A tryptophan sits at the end of a helix in the quinol monooxygenase YgiN from Actinomycetes, with an arginine beside it and an aspartate in the loop beyond. Together with a neighbouring, largely nonpolar stretch of helix, it forms the site for a 92-residue minibinder. All the structures and binding outcomes here come from a model, and none has been measured.

The target sequence: MLTPGPNGPVRPMTRAAESGTEVWAVARLKPHEGKLEEFKRAAAKCREATRTRDTGTLRYEIHLSADESECVFIEGYRDVDALLEHNANIGALLPAMLSTGSVSAELFGHFSDEFKTRWQGDPVQFFAPLEAARSSAGA

The starting binder: SEKEKMKAFRKAAEAFMKKAIEKLKKKDPKKLAKQARELGFDSDDDDDEDEELAKEVLKYLEEALEKLQNGKLGPFQTRFIMAFALALLAAA

Modelled complex:
């Protein structure tokens, strides 16, 4: 019953943490002076390749701040293999885009230590889902 | 171990990038520029010519190799730069 106590039953998260497989990313790119139009052209190629080639990408959105000084990527993948597929599909296109600005990223989900080691030295930070404190064995 | 695999990866990436840059320097600048445009690489110069774009692409790759040699290029970025170089080397 959903209402019996102040801390009543915990609803499972519907997307990332409780599914166990989804991984997400937030990436940020600050265009170098005079490079915004080159960024937009390169980003358009990445978006088209994502749209036509990816099979497990849940979301791939590119947003600009109001003054266009910073770009934010919101990315969602069914699992780590979908992320790797995406990287392969757009890999040759990324240098043109990344050459236009400085970039960093945050990755969210369950990643093995071995996987994280393969990113050592990249401007990437990893975040694991906050564990549910009330995992119910009987419920 | 993953650390040993990453060391081997970086050595192979350096060797690949050195060879790729050597081959791309011999490539027709017009063909190199055309392929680079197809991959989204463009100049910040509005009157850009094929020869100038080809020079900029090679400079980008040489700077990336220098970062790789100095331990300042992470493996994620390295893989993408290698994919880009490989695509530029593809027959055109």
């Amino acid at each position: 019953m959903l209402t019996p106590g102040p801390n009543g039953p915990v609803r499972p998260m519907t997307r990332a943490a409780e599914s166990g497989t989804e991984v997400w990313a937030v990436a940020r790119l600050k265009p170098h002076e005079g490079k915004l139009e080159e960024f937009k052209r390169a980003a358009a190629k990445c978006r088209e390749a994502t749209r036509t080639r990816d099979t497990g990408t849940l979301r791939y959105e590119i947003h600009l701040s109001a003054d266009e000084s910073e770009c934010v990527f919101i990315e969602g993948y069914r699992d780590v293999d979908a992320l790797l597929e995406h990287n392969a599909n757009i890999g040759a296109l990324l240098p043109a885009m990344l050459s236009t600005g400085s970039v960093s990223a945050e990755l969210f989900g369950h990643f093995s230590d071995e996987f994280k080691t393969r990113w050592q030295g990249d401007p990437v930070q990893f975040f694991a889902p906050l564990e549910a404190a009330r995992s119910s064995a009987g419920a | 171990s993953e650390k040993e695999k990453m060391k081997a990866f970086r050595k192979a990436a350096e060797a690949f990038m050195k060879k790729a840059i050597e081959k791309l320097k011999k490539k027709d600048p017009k063909k190199l520029a055309k392929q680079a445009r197809e991959l989204g690489f463009d100049s910040d110069d509005d009157d850009d010519e094929d020869e100038e774009l080809a020079k900029e692409v090679l400079k980008y790759l040489e700077e990336a190799l220098e970062k790789l040699q100095n331990g300042k290029l992470g493996p994620f970025q390295t893989r993408f730069i290698m994919a880009f170089a490989l695509a530029l080397l593809a027959a055109a």

Each candidate alters the working design, which is the best binder so far, and is judged against it.

What happens with F to Y at position 76 and A to N at position 83? Both are in the binder's fourth helix. F76 rests against target N87 and W119 and forms a backbone hydrogen bond with D122, while A83 meets target G91 and A92.

Prediction: The pair is harmless but brings no gain, so the working design stays. Y76 keeps W119 and the hydrogen bond, trading N87 for target R118, and N83 only grazes its old partners. Keeping an aromatic ring by the tryptophan may be enough.

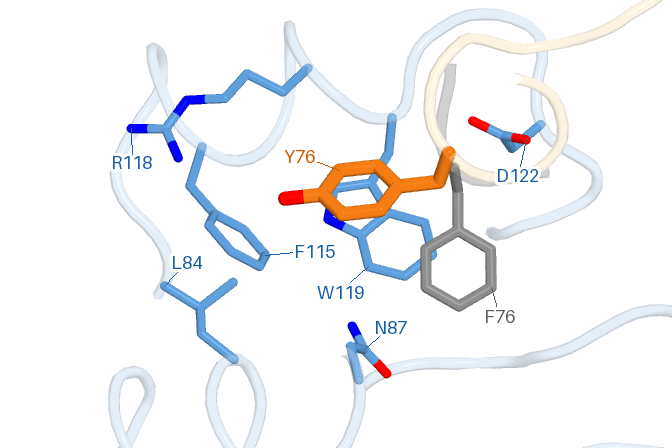
F to Y at position 76 near target N87, R118, W119 and D122, with the old side chain gray, the new one orange and target residues blue. Throughout, dashed lines are the polar contacts of just the one model drawn; some don't hold up in repeat predictions, and the text doesn't count them.

How about D to Y at position 44 with F to M at position 80? D44, in a binder loop, has no lasting contact with the target. F80, in the fourth helix, covers target N87, G91, L94 and P95.

Prediction: The modelled interaction gets stronger, and both changes enter the working design. M80 retains all those partners except N87, binder F76 now reaches target L94, and Y44 brushes target R41. Flexible methionine may leave F76 more room to settle, though either change could be responsible.

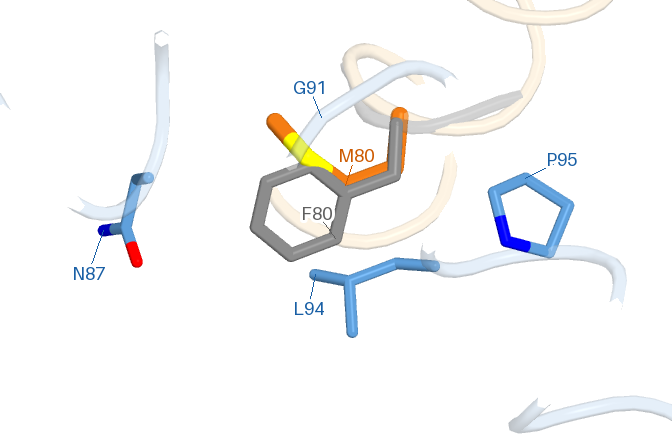
F to M at position 80, with target N87, G91, L94 and P95.

What follows from Y to F at position 44 and F to V at position 84? Y44 makes only that light contact with target R41, and F84, in the fourth helix, lies against target P95.

Prediction: This candidate is far less likely to bind, by the model, and is dropped. F44 meets target E37, and V84 still touches P95. However, binder D42 loses a backbone hydrogen bond with target R41, and binder M80 and A83 lose target G91 and A92. The loop may have shifted, or valine, a poor helix former, may unsettle the helix.

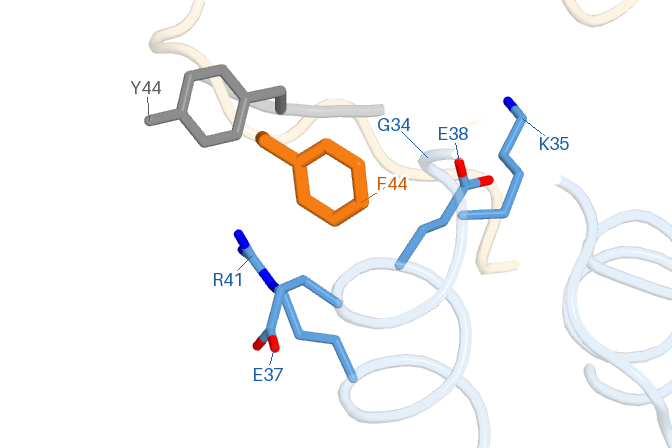
Y to F at position 44, with target E37, E38 and R41.

Do E to D at position 2 and F to Y at position 41 make a difference? E2, in the first helix, touches target T117 and sits near the like charge of E114. The loop residue F41 rests on target A96.

Prediction: The modelled interaction is essentially unchanged, and neither change is kept. The shorter D2 avoids the like charge but hardly reaches T117. Y41 still covers A96, suggesting that its ring does the same job.

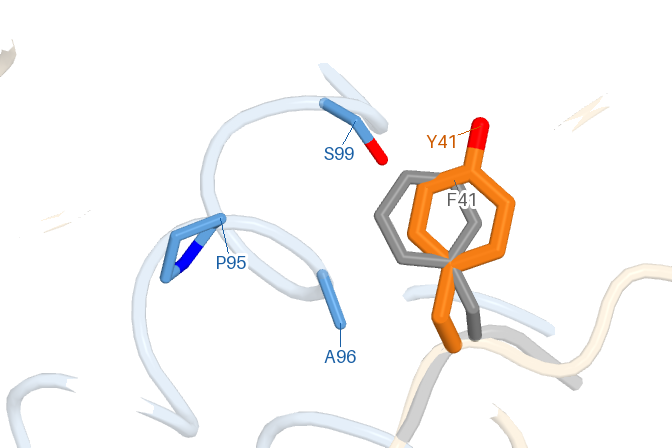
F to Y at position 41, with target P95, A96 and S99.

What comes of L to K at position 39 and R to D at position 79? L39, in the second helix, sits against target L93. R79, in the fourth, skims target R118.

Prediction: The pair is very harmful in the model and is discarded. K39 reaches target A92 and L93, D79 has no stable partner, and binder M80 loses target P95. Placing a charge where two leucines met is a plausible cost, although the charge reversal at position 79 may also contribute.

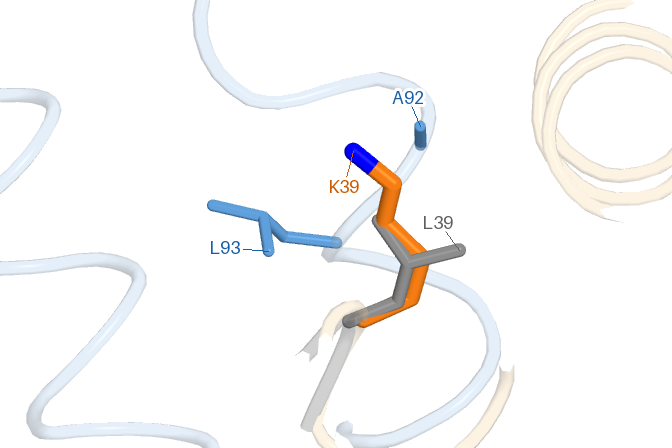
L to K at position 39, with target A92 and L93.

And F to W at position 41, together with P to Y at position 75? F41 contacts target A96, while P75, early in the fourth helix, lies against target R118 and W119.

Prediction: By the model, this binder is more likely to bind, and it becomes the working design. W41 stays on A96. Y75 keeps both partners and adds a backbone hydrogen bond with target D122, perhaps helped by having the backbone NH that proline lacks. Binder E2 gains a salt bridge with target R118, and M80 trades target G91 for L98. The two changes cannot be credited separately.

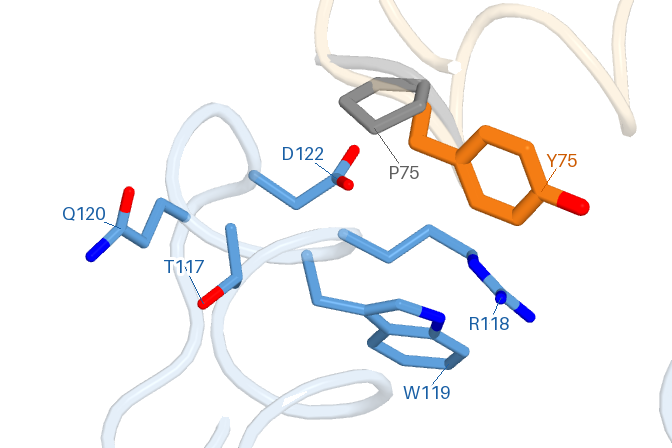
P to Y at position 75, with target R118, W119 and D122.

What is the effect of E to R at position 38 and F to Y at position 84? E38, in the binder's second helix, lightly touches target K45 and L93. F84 sits on target P95.

Prediction: The modelled interaction gets much weaker, so the working design stands. The new residues keep the same partners, and the contacts do not explain the drop. A positive charge near K45, or a hydroxyl on a nonpolar surface, could be unfavorable.

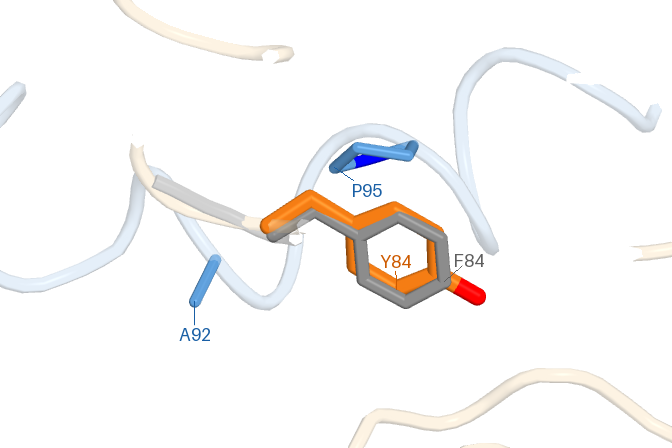
F to Y at position 84, with target A92 and P95.

What about G to P at position 40 and Y to L at position 60? The loop residue G40 grazes target A42, K45 and A96. Y60, in the third helix, lies across target P95 and S99.

Prediction: Binding becomes far less likely, and the model cannot place this binder reliably. The candidate is set aside with no trustworthy contacts to read. Proline may forbid a loop shape that glycine allows, or leucine may fail to replace the broad tyrosine ring.

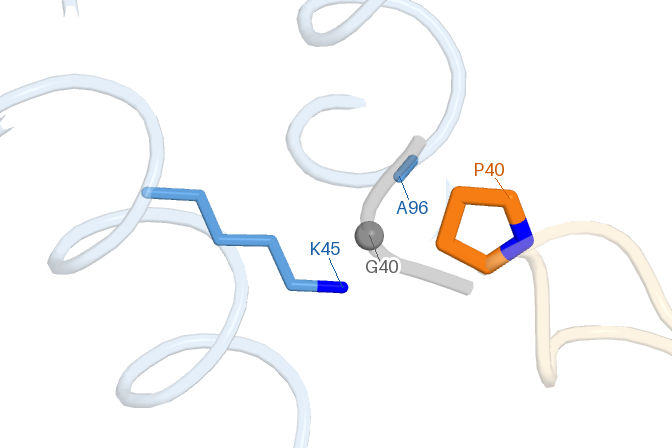
G to P at position 40, with target K45 and A96.

How does the binder fare with W to Y at position 41 and Y to L at position 75? W41 covers target A96, and Y75 contacts target R118 and W119 while bonding to D122.

Prediction: It is about as likely to bind as before, and the working design is retained. Y41 holds A96. L75 keeps the D122 bond and turns to target Q120, with which it forms a backbone hydrogen bond, while binder E2 loses its salt bridge. Position 75 apparently does not require a ring.

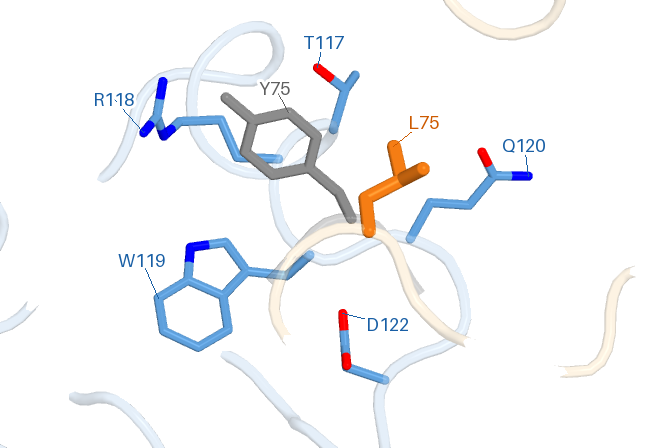
Y to L at position 75, with target R118, W119, Q120 and D122.

What happens with M to A at position 80 and F to A at position 84? M80 spans target L94, P95 and L98, and F84 shares P95.

Prediction: These changes are harmless in the model, though not adopted. A80 still meets L94 and P95, and A84 meets target A92 and P95. The helices seem to lie close enough for alanine, a good helix former, to maintain contact.

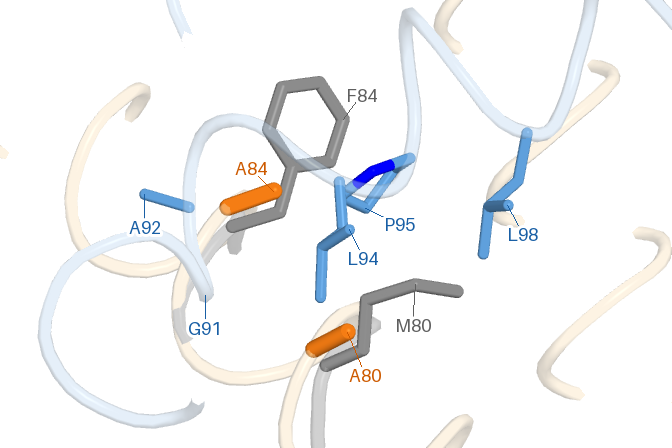
M to A at position 80 and F to A at position 84, with target A92, L94, P95 and L98.

Where do Y to P at position 75 and M to F at position 80 lead? Both restore starting residues, replacing a tyrosine that meets target R118, W119 and D122 and a methionine on target L94, P95 and L98.

Prediction: The modelled interaction weakens sharply, and the reversal is rejected. P75 touches only R118, without the D122 bond. F80 regains target N87 and G91, while binder F76 loses N87 and L94, as if the rings compete for space. Since binder W41 and Y44 remain, at least one of Y75 and M80 appears to matter.

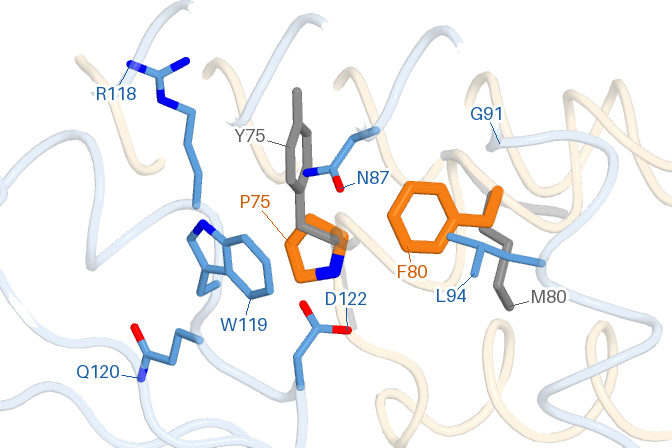
M to F at position 80 and Y to P at position 75, with target N87, G91, L94, R118 and D122.

What do E to H at position 38 and F to W at position 84 bring? Binder E38 is in faint contact with target K45 and L93, and F84 rests on target P95.

Prediction: This pair is strongly harmful by the model and is left behind. H38 forms a backbone hydrogen bond with K45, and W84 covers target A92 and P95, but binder E2 loses its salt bridge. Tryptophan may be too bulky here, or the loss of the acid near K45 may be costly.

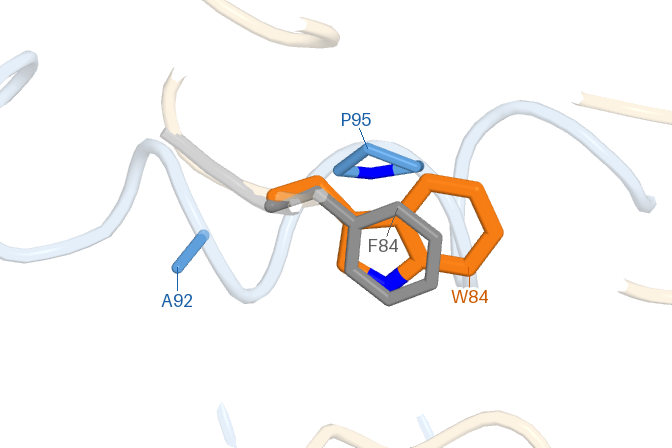
F to W at position 84, with target A92 and P95.

How about Y to R at position 75 and F to I at position 76? Y75 lies against target R118 and W119, and F76 against target N87, L94, W119 and D122. Both form backbone hydrogen bonds with D122.

Prediction: The candidate is much less likely to bind, by the model, and is not kept. The D122 bonds survive and R75 adds one to target Q120, but I76 retains only W119 as a packing partner. Losing the ring's reach, or setting an arginine against target R118, could explain the decline.

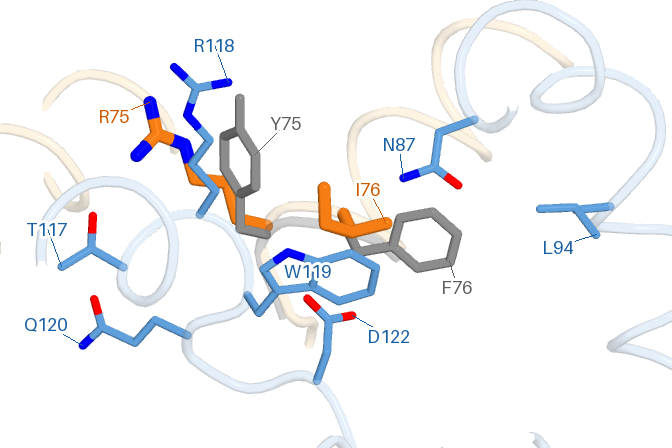
F to I at position 76 and Y to R at position 75, with target N87, L94, R118, W119 and D122.

What results from Y to W at position 75 and Q to Y at position 77? Y75 meets target R118, W119 and D122. Q77, also in the fourth helix, makes a backbone hydrogen bond with D122.

Prediction: The modelled interaction holds level, and so the working design stays. W75 adds target L84 and a backbone bond with R118, while Y77 lies against target D122 and P123. Both keep their D122 bonds. There seems to be room for larger rings, but no reward.

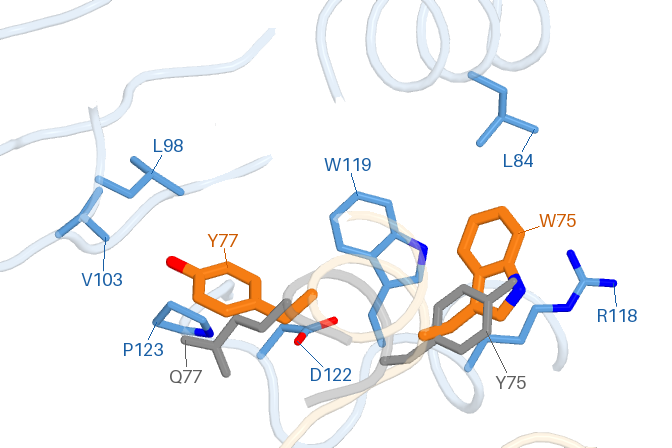
Y to W at position 75 and Q to Y at position 77, with target L84, R118, W119, D122 and P123.

What about Q to D at position 77 with A to V at position 83? Q77 bonds to target D122, and A83 sits against target G91.

Prediction: The modelled interaction gets weaker, and the changes are dropped. D77 keeps the hydrogen bond but brings a negative charge close to D122, and V83 moves to target A92. Repulsion is a likely cause, though branched valine may also fit poorly.

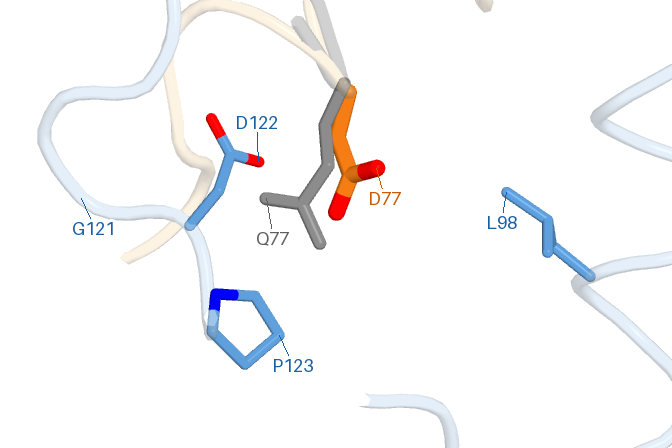
Q to D at position 77, with target G121, D122 and P123.

What follows from E to D at position 2 and Y to I at position 75? E2 touches target T117, lies near E114 and forms a salt bridge with R118. Y75 contacts target R118, W119 and D122.

Prediction: The pair is harmless in the model and leaves the working design in place. D2 gives up the salt bridge. I75 meets target R118 and Q120, with backbone bonds to Q120 and D122, which may compensate.

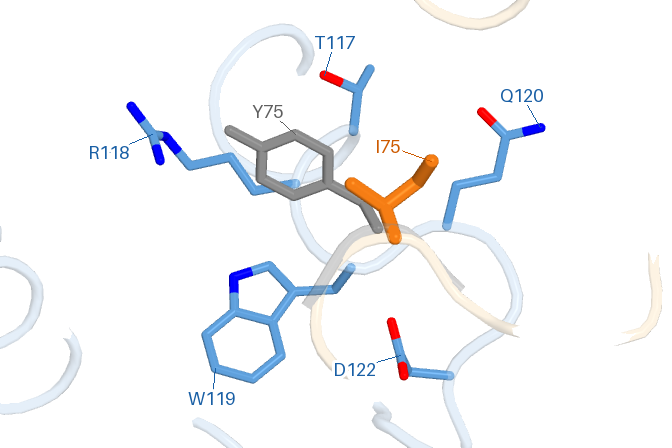
Y to I at position 75, with target R118, W119, Q120 and D122.

The best design overall carries W41, Y44, Y75 and M80. It has a confidently modelled interface and is predicted to be far more likely to bind than the starting binder.

Its sequence: SEKEKMKAFRKAAEAFMKKAIEKLKKKDPKKLAKQARELGWDSYDDDDEDEELAKEVLKYLEEALEKLQNGKLGYFQTRMIMAFALALLAAA

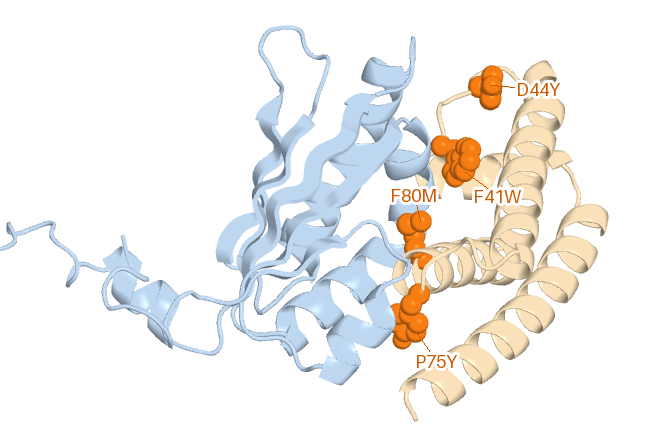
The final complex, with the target pale blue, the binder pale orange and side chains that differ from the start as orange spheres.

The predictions favor a binder whose fourth helix carries the interface, with positions 75 to 77 making backbone hydrogen bonds to target D122. Position 75 suits a sizeable uncharged residue (Y, W, L or I), position 76 an aromatic ring beside target W119, and position 77 a neutral residue such as Q or Y. Along target G91 to L98, they favor M or A at position 80, A or N at 83, and F or A at 84.

Around this core, they favor keeping binder L39 on target L93, G40 in the loop, an aromatic residue at 41 over target A96, D42 by target R41, Y44 nearby, and Y60 across target P95 and S99. The salt bridge from binder E2 appears dispensable.

Because changes came in pairs, the warnings are tentative. The predictions argue against proline at binder positions 40 or 75, a positive charge at 39 or 75, an acid at 77 or 79, replacing E38, losing the ring at 60 or 76, returning to F at 80, valine at 83 or 84, and anything larger than phenylalanine at 84.